The target is Cmr5, a protein associated with the CRISPR type III-B/RAMP module, here from Bacteroidota.

Target sequence: MQSRVDYFLPKAFHAIKIVSVEDKTFFKNRNEGVLIKEYKGYISSLGANIVQAGVKAAITFYEAKESGSKSDRRLVNAAIKYIIDCEDPNLQKVSYVDCILSALLTNDEASNQKIAMEILDAATALKLALRTYKME

The binding site is mostly helical. One stretch of the target presents Asn49, Ala53, Lys56, Ala57, Thr60 and Phe61, and another presents Leu101, Ser102, Leu104, Leu105 and Thr106. Charged residues, including Glu63, Glu66 and Arg73, also belong to the site. The binder is an 81-residue miniprotein that meets this surface with its second and third helices.

Starting binder: SSKLVKETKKKLKKAKNVKEVVKILLDALLEALDNGFKGVGDDDDDKMKIIQQAVKVVNELVKFWQKLKKKNKKKKDDDSD

The predicted pose of the binder on its target:
Amino acid sequence: MQSRVDYFLPKAFHAIKIVSVEDKTFFKNRNEGVLIKEYKGYISSLGANIVQAGVKAAITFYEAKESGSKSDRRLVNAAIKYIIDCEDPNLQKVSYVDCILSALLTNDEASNQKIAMEILDAATALKLALRTYKME
Amino acid sequence: SSKLVKETKKKLKKAKNVKEVVKILLDALLEALDNGFKGVGDDDDDKMKIIQQAVKVVNELVKFWQKLKKKNKKKKDDDSD
Repeated sequence: MQSRVDYFLPKAFHAIKIVSVEDKTFFKNRNEGVLIKEYKGYISSLGANIVQAGVKAAITFYEAKESGSKSDRRLVNAAIKYIIDCEDPNLQKVSYVDCILSALLTNDEASNQKIAMEILDAATALKLALRTYKME
Repeated sequence: SSKLVKETKKKLKKAKNVKEVVKILLDALLEALDNGFKGVGDDDDDKMKIIQQAVKVVNELVKFWQKLKKKNKKKKDDDSD
């Protein structure tokens, strides 16, 4: 777990900088390097949701479109997909712009359990990377 | 909900490839969520219950599609004799 989190950490920093969903990014102010504060909580809640409700339900909740906010849980899914894209053969053929849910819907349950563990490690790396930024 | 399942099964029978199956399943999931969220507040626990129910429906549709896939593979093997 810790070694895979360390391996994911550089990719987590890259995901923060480049990932977008419908023009939304992690940044509140890119020029000053300020991130949207809500994403710290969203990432922590994803981990809890996976443990309590299973990976399909948790990722489905985060893929639902949110209205009326600058923050969007879908961005967490997109960042996680970016982080693990090259490490899981089942996900390597899905670009970071496609939702991770597509793979979860078509893979068998054993493969989805392995994907769930990778998602948790990627979420941990993402949370650690976010903590190095000013968040408002 | 039973109407959604019926219509989705019809679409799955007509799907030509996995990409179409994924789109059909995602559309069914989103419609199930929209139907479930009507009259529900913004409480995350209530939303999670609705999502879990929608995922259960989609899992049954995946099982249906897997049965179709096995039936079509068996039919192809028989026809090749």

All structures and effects described here are predictions from modelling, and none has been checked by experiment. Each mutant is made from, and compared with, the template, meaning the best design up to that point. Mutations are always in the binder.

## Mutant 1: positions 26 and 47

With tyrosine in place of Leu26 and phenylalanine in place of Lys47, predicted affinity falls. In the template, Leu26 on helix 2 rests against the target's Leu101, and Lys47 on helix 3 lies against its Phe61. The mutant has no reliably modelled binding position, so its contacts cannot be read. The aromatic rings may be hard to accommodate, but their effects cannot be separated here. Neither is kept.

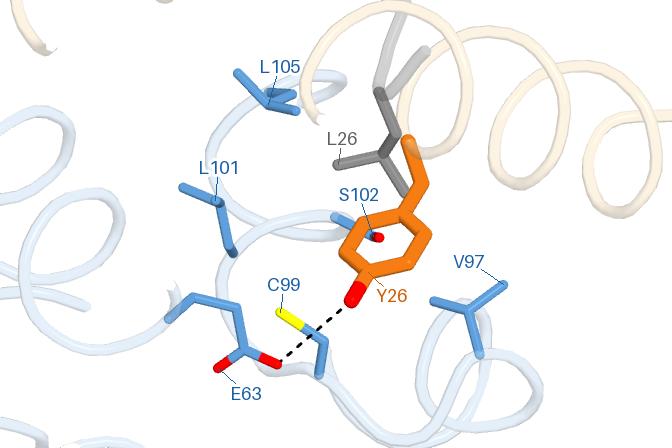
Tyrosine in place of Leu26 near the target's Leu101, Ser102 and Leu105, with the old side chain in gray, the new one in orange and target residues in blue. Dashes in these pictures mark polar contacts in a single prediction; the description keeps to bonds found in a majority of the models.

## Mutant 2: positions 18 and 26

Lysine in place of Val18, together with tyrosine in place of Leu26, leaves predicted affinity about the same. Either residue at position 18 only grazes the target's Thr106. Tyr26 keeps the contact with the target's Leu101 and extends to Leu105, while the binder's Trp65 now meets Thr106. These added contacts bring no net benefit, and the template stays. Since tyrosine can be accommodated here, suspicion for the previous result shifts toward Phe47, though that mutation is not tested alone.

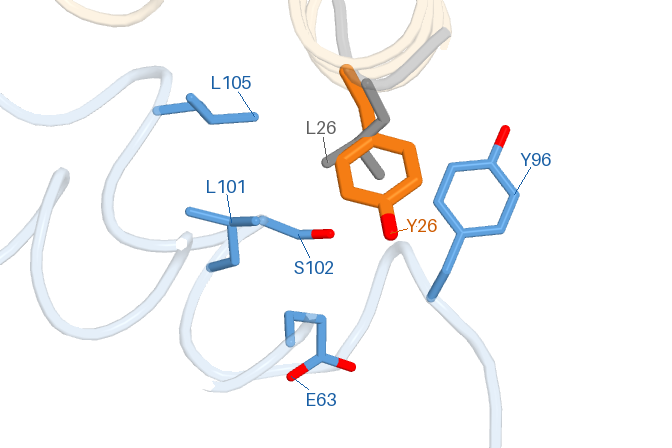
Tyrosine in place of Leu26, with the target's Glu63, Tyr96, Leu101, Ser102 and Leu105.

## Mutant 3: positions 21 and 51

Glycine in place of Val21 and valine in place of Ile51 together come out ahead in the prediction. Position 21, on helix 2, has no lasting contact with the target before or after. Val51, on helix 3, touches the target's Ala57, Thr60 and Phe61 just as isoleucine does, and the binder's Leu29 gains a contact with the target's Leu105. Smaller side chains may let the helices settle more comfortably on the site, although neither mutation can be credited individually. Both enter the template.

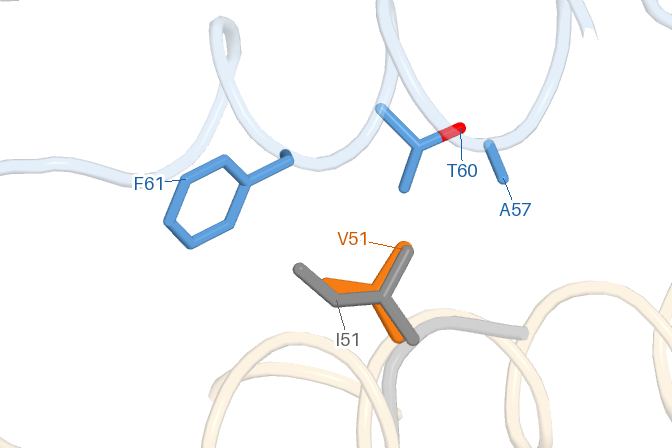
Valine in place of Ile51, beside the target's Ala57, Thr60 and Phe61.

## Mutant 4: position 59

Tryptophan in place of Asn59 is expected to enhance affinity. The asparagine, on helix 3, forms a hydrogen bond to the target's Lys56. Tryptophan instead lies against Lys56 and reaches the target's Leu104 and Leu105. Its broad ring suits both the leucines and the hydrocarbon stem of the lysine. Covering this nonpolar surface appears to outweigh the loss of the hydrogen bond and of the binder's Leu29 contact with Leu105. Trp59 is carried forward.

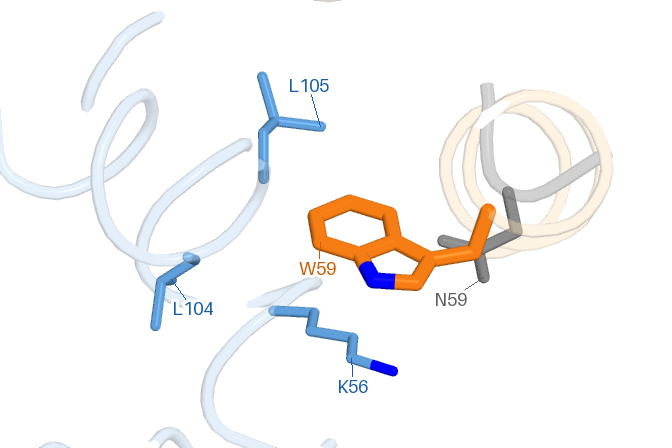
Tryptophan in place of Asn59, with the target's Lys56, Leu104 and Leu105.

## Mutant 5: position 48

Predicted affinity falls sharply with glutamate in place of Met48. The methionine, on helix 3, fits against the target's Asn49, Ala57 and Phe61, whereas the mutant finds no dependable docking position. A likely reason is that glutamate would have to shed water from its charged group to occupy this largely nonpolar spot. Met48 stays.

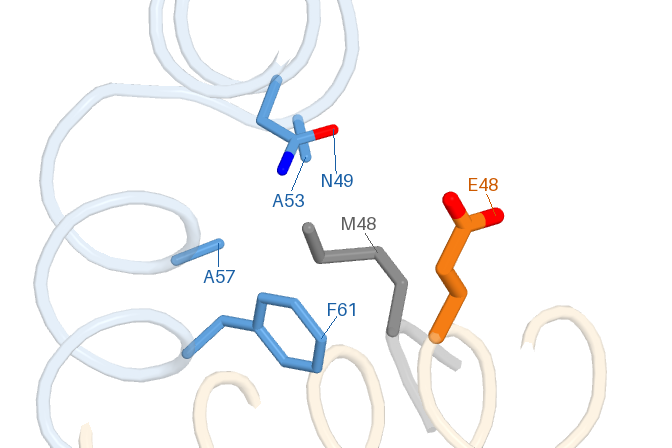
Glutamate in place of Met48, near the target's Asn49, Ala53, Ala57 and Phe61.

## Mutant 6: positions 18 and 29

The mutant with proline in place of Val18 and glycine in place of Leu29 comes out far behind in the prediction. In the current template, Val18 touches the target's Tyr96, and Leu29 bridges its Thr60 and Leu101. The mutant cannot be placed with confidence. Glycine removes the bridging side chain, and both glycine and proline can destabilize a helix, so either mutation could be responsible. Both are discarded.

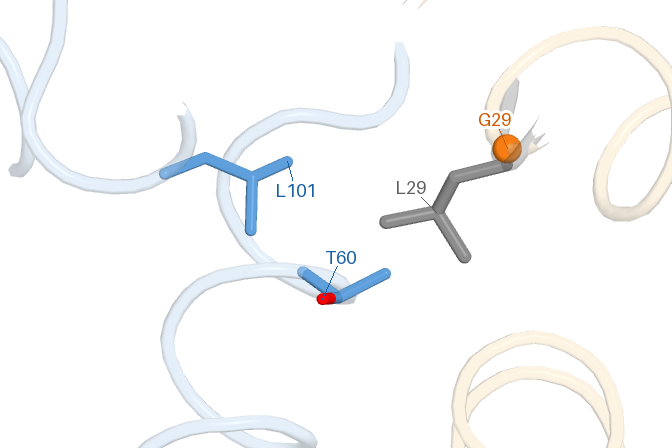
Glycine in place of Leu29, overlaid on the template's pose beside the target's Thr60 and Leu101.

## Mutant 7: position 25

Aspartate in place of Leu25 is expected to reduce affinity greatly. Leu25, on helix 2, makes a hydrophobic contact with the target's Leu105, and with aspartate the modelled complex becomes uncertain. A short, charged side chain is a poor partner for leucine and also favors a helix less, either of which could explain the result. The template keeps Leu25.

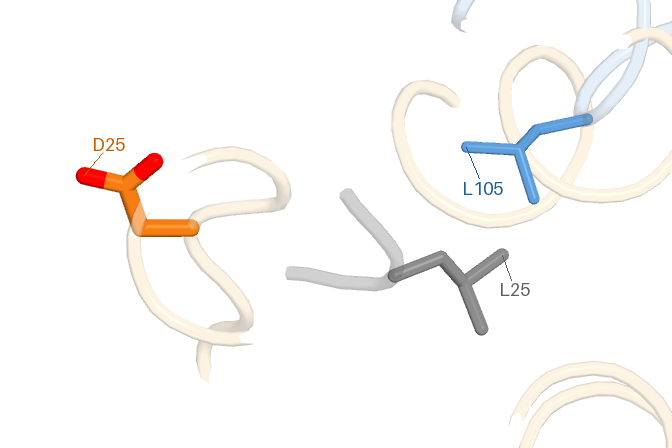
Aspartate in place of Leu25, overlaid on the template's pose next to the target's Leu105.

## Mutant 8: position 48

Threonine in place of Met48 produces a large fall in predicted affinity. No trustworthy arrangement replaces the methionine's packing against the target's Asn49, Ala57 and Phe61. Threonine is uncharged, so charge alone cannot account for the sensitivity of this position. Taken with the glutamate mutant, this suggests a need for a long, flexible, nonpolar side chain. Met48 is retained.

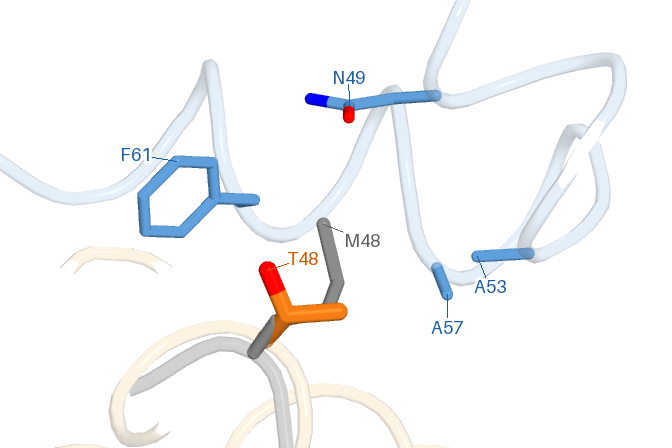
Threonine in place of Met48, overlaid on the template's pose with the target's Asn49, Ala53, Ala57 and Phe61.

## Mutant 9: positions 21 and 51

With alanine in place of Gly21 and isoleucine in place of Val51, the design falls far behind in the prediction. Gly21 has no regular partner on the target, while Val51 sits against its Ala57, Thr60 and Phe61. The mutant has no convincing bound position. Each mutation adds only one carbon, and the starting design accommodates Ile51, so the contacts do not explain so large an effect. The template, which now carries Trp59, may have little room to spare, and it remains unchanged.

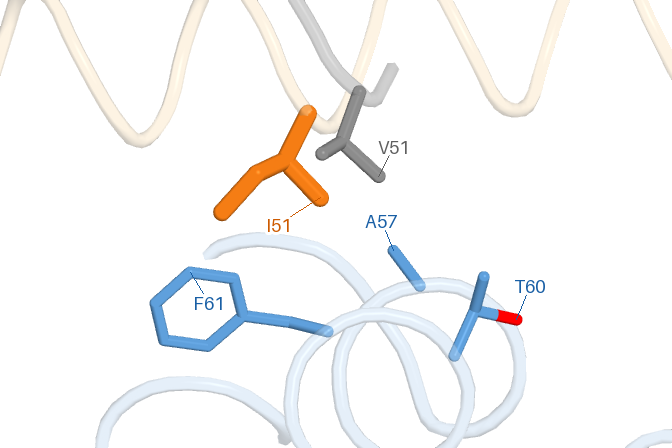
Isoleucine in place of Val51, with the target's Ala57, Thr60 and Phe61.

## Mutant 10: position 30

Predicted affinity rises with methionine in place of Leu30. The leucine, on helix 2, makes no consistent contact with the target, but methionine reaches the target's Glu63. Its longer, unbranched chain can plausibly lie along the hydrocarbon part of the glutamate, extending the interface at its edge. Met30 joins the template.

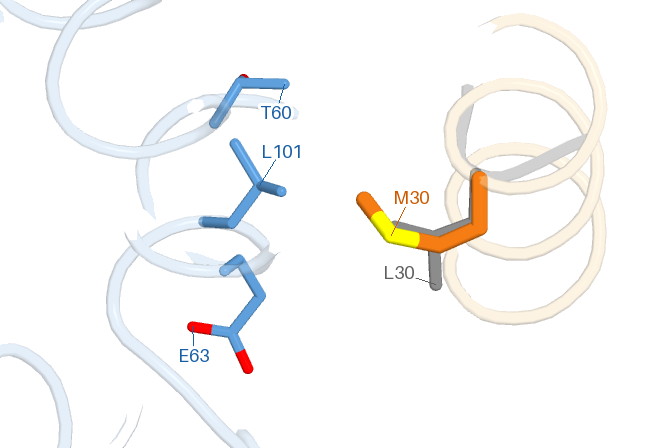
Methionine in place of Leu30, near the target's Thr60, Glu63 and Leu101.

## Mutant 11: position 10

Glutamine in place of Lys10 makes no appreciable difference to predicted affinity. This position is on helix 1, and neither side chain engages the target. Exchanging one polar, helix-compatible residue for another away from the site would be expected to matter little. Lys10 stays.

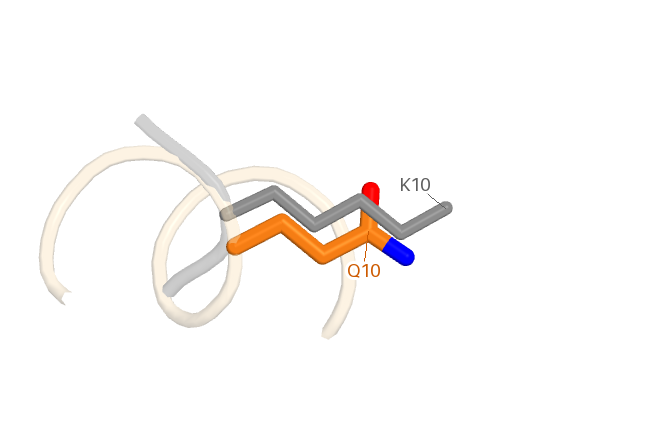
Glutamine in place of Lys10, with no target residue close enough to be drawn.

## Mutant 12: positions 44 and 55

Glutamate in place of Asp44, combined with isoleucine in place of Val55, is expected to reduce affinity. Both are on helix 3. Glu44 still touches the target's Phe61 but lacks the aspartate's salt bridge to Arg73. Ile55 stays against the target's Lys56 but trades Thr60 for Ala57.

Elsewhere, the binder's Leu25 loses the target's Leu105, and Trp59 loses Lys56 and Leu104. These conservative enlargements seem to shift the binder on the site, though their separate shares are unknown. Neither is adopted.

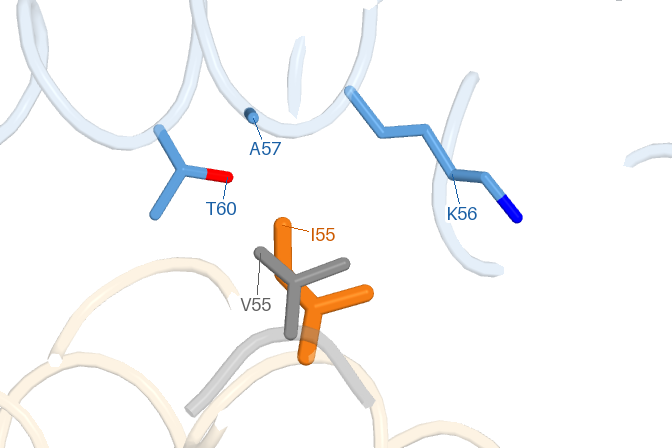
Isoleucine in place of Val55, beside the target's Lys56, Ala57 and Thr60.

## Mutant 13: positions 26 and 51

For methionine in place of Leu26 and leucine in place of Val51, predicted affinity falls steeply. In the template, Leu26 spans the target's Leu101 and Leu105, and Val51 fits against its Ala57, Thr60 and Phe61. The mutant's placement is unreliable even though both new residues are hydrophobic. Crowding at position 51 would agree with mutants 3 and 9, but each comparison includes a second mutation. The template stands.

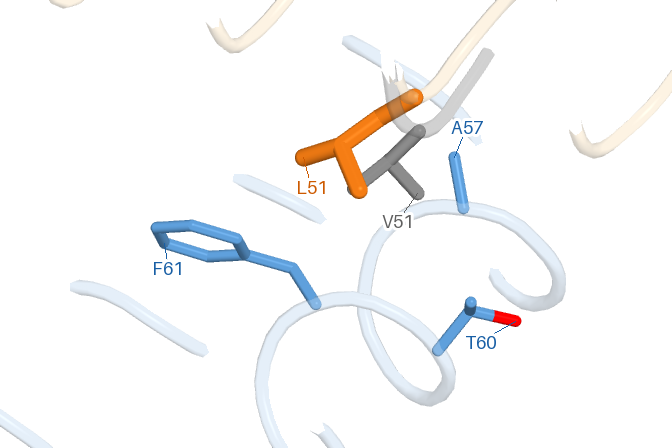
Leucine in place of Val51, overlaid on the template's pose with the target's Ala57, Thr60 and Phe61.

## Mutant 14: position 33

Phenylalanine in place of Leu33 comes out far behind in the prediction. Leu33, on helix 2, rests on the target's Thr60, and the mutant yields no well-defined complex. The rigid ring is probably too bulky or the wrong shape for a space that leucine fills. Leu33 is kept.

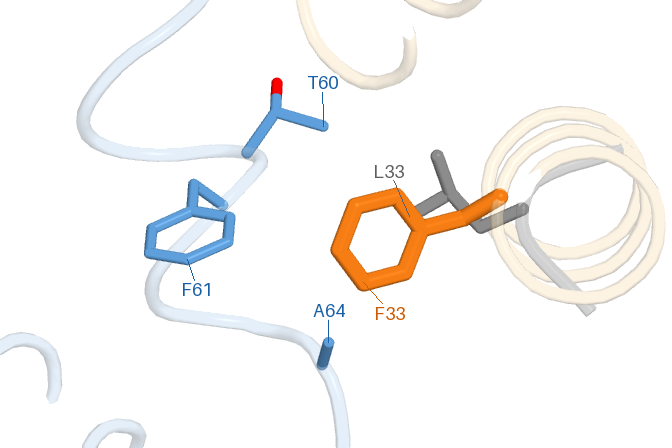
Phenylalanine in place of Leu33, near the target's Thr60, Phe61 and Ala64.

## Mutant 15: positions 19 and 22

Arginine in place of Lys19 and threonine in place of Val22 are together expected to enhance affinity. On helix 2, Lys19 has no stable target contact, and Arg19 only brushes the target's Asp98. Thr22 preserves the valine's packing against the target's Ser102 and adds a hydrogen bond to Thr106. Threonine has nearly the shape of valine but carries a hydroxyl, which suits these polar neighbors. That bond is a plausible source of the gain, although arginine may contribute. Both mutations enter the template.

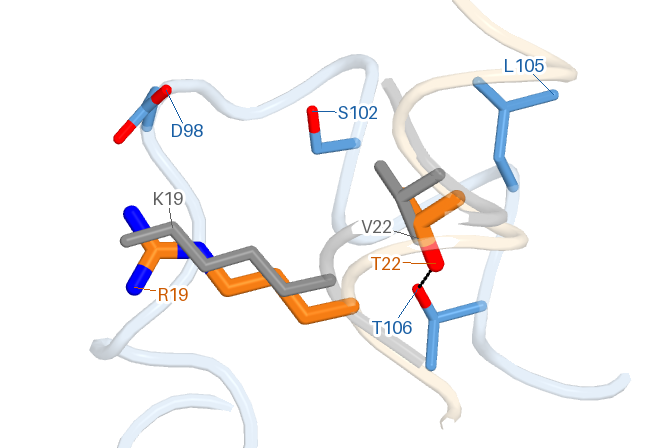
Threonine in place of Val22 and arginine in place of Lys19, with the target's Asp98, Ser102, Leu105 and Thr106.

## Mutant 16: positions 42 and 47

With lysine in place of Asp42 and glutamine in place of Lys47, predicted affinity falls. Position 42 lies in a loop and has no persistent target contact in either form. Gln47 still lies against the target's Phe61 but, being neutral, cannot keep the lysine's salt bridge to Glu66. The binder's Thr22 also loses its hydrogen bond to the target's Thr106 and simply rests against it. These lost polar interactions may explain the decline, though an effect of the charge reversal at position 42 cannot be excluded. Neither mutation is kept.

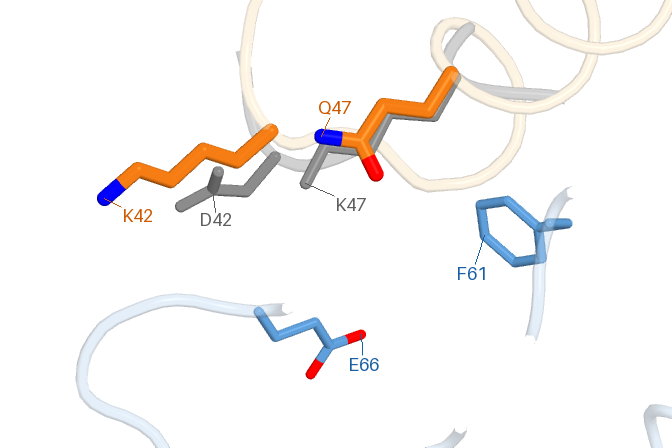
Glutamine in place of Lys47 and lysine in place of Asp42, with the target's Phe61 and Glu66.

## The resulting design

The best design overall is mutant 15, which differs from the start by Arg19, Gly21, Thr22, Met30, Val51 and Trp59. It comes out far ahead of the starting binder in the prediction, and its interface is modelled with confidence.

Final binder: SSKLVKETKKKLKKAKNVREGTKILLDALMEALDNGFKGVGDDDDDKMKIVQQAVKVVWELVKFWQKLKKKNKKKKDDDSD

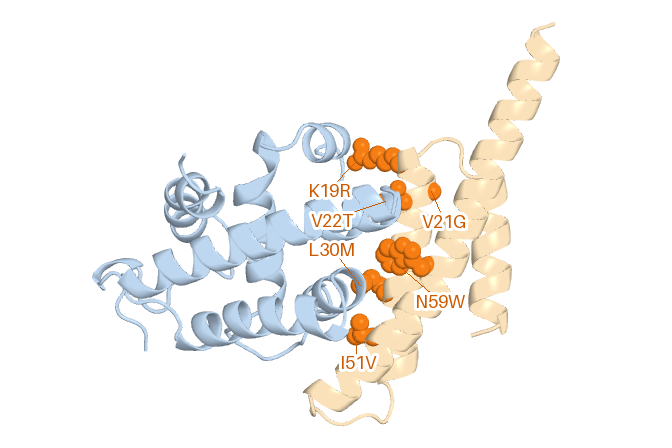
The whole final complex, with the target in pale blue, the binder in pale orange and the side chains that differ from the start as orange spheres.

## What the target wants from a binder

The predictions favor a closely fitted nonpolar face built from two helices. On the binder's helix 2, leucines at 25, 26, 29 and 33 cover the target's Leu105, Leu101 and Thr60. On helix 3, a long, nonpolar methionine at 48 and compact valines at 51 and 55 fit the surface around the target's Lys56, Ala57, Thr60 and Phe61. A large aromatic residue is favored at 59, where tryptophan reaches the target's Leu104 and Leu105. Methionine at 30 is also favored, although its contact with the target's Glu63 is not among the main ones in the final model.

Around this core, the predictions favor polar groups with matching partners: the binder's Thr22 with the target's Thr106, Asp44 with Arg73, and Lys47 with Glu66. The evidence for these, and for the two valines, comes from paired mutations and is less direct.

The models argue against aspartate at 25, glutamate or threonine at 48, and phenylalanine at 33. More tentatively, they discourage extra bulk at 21, 51 or 55, helix-breaking residues at 18 or 29, and changes that break the salt bridges. Added size appears useful where it reaches uncovered target surface, and risky where the binder already fits closely.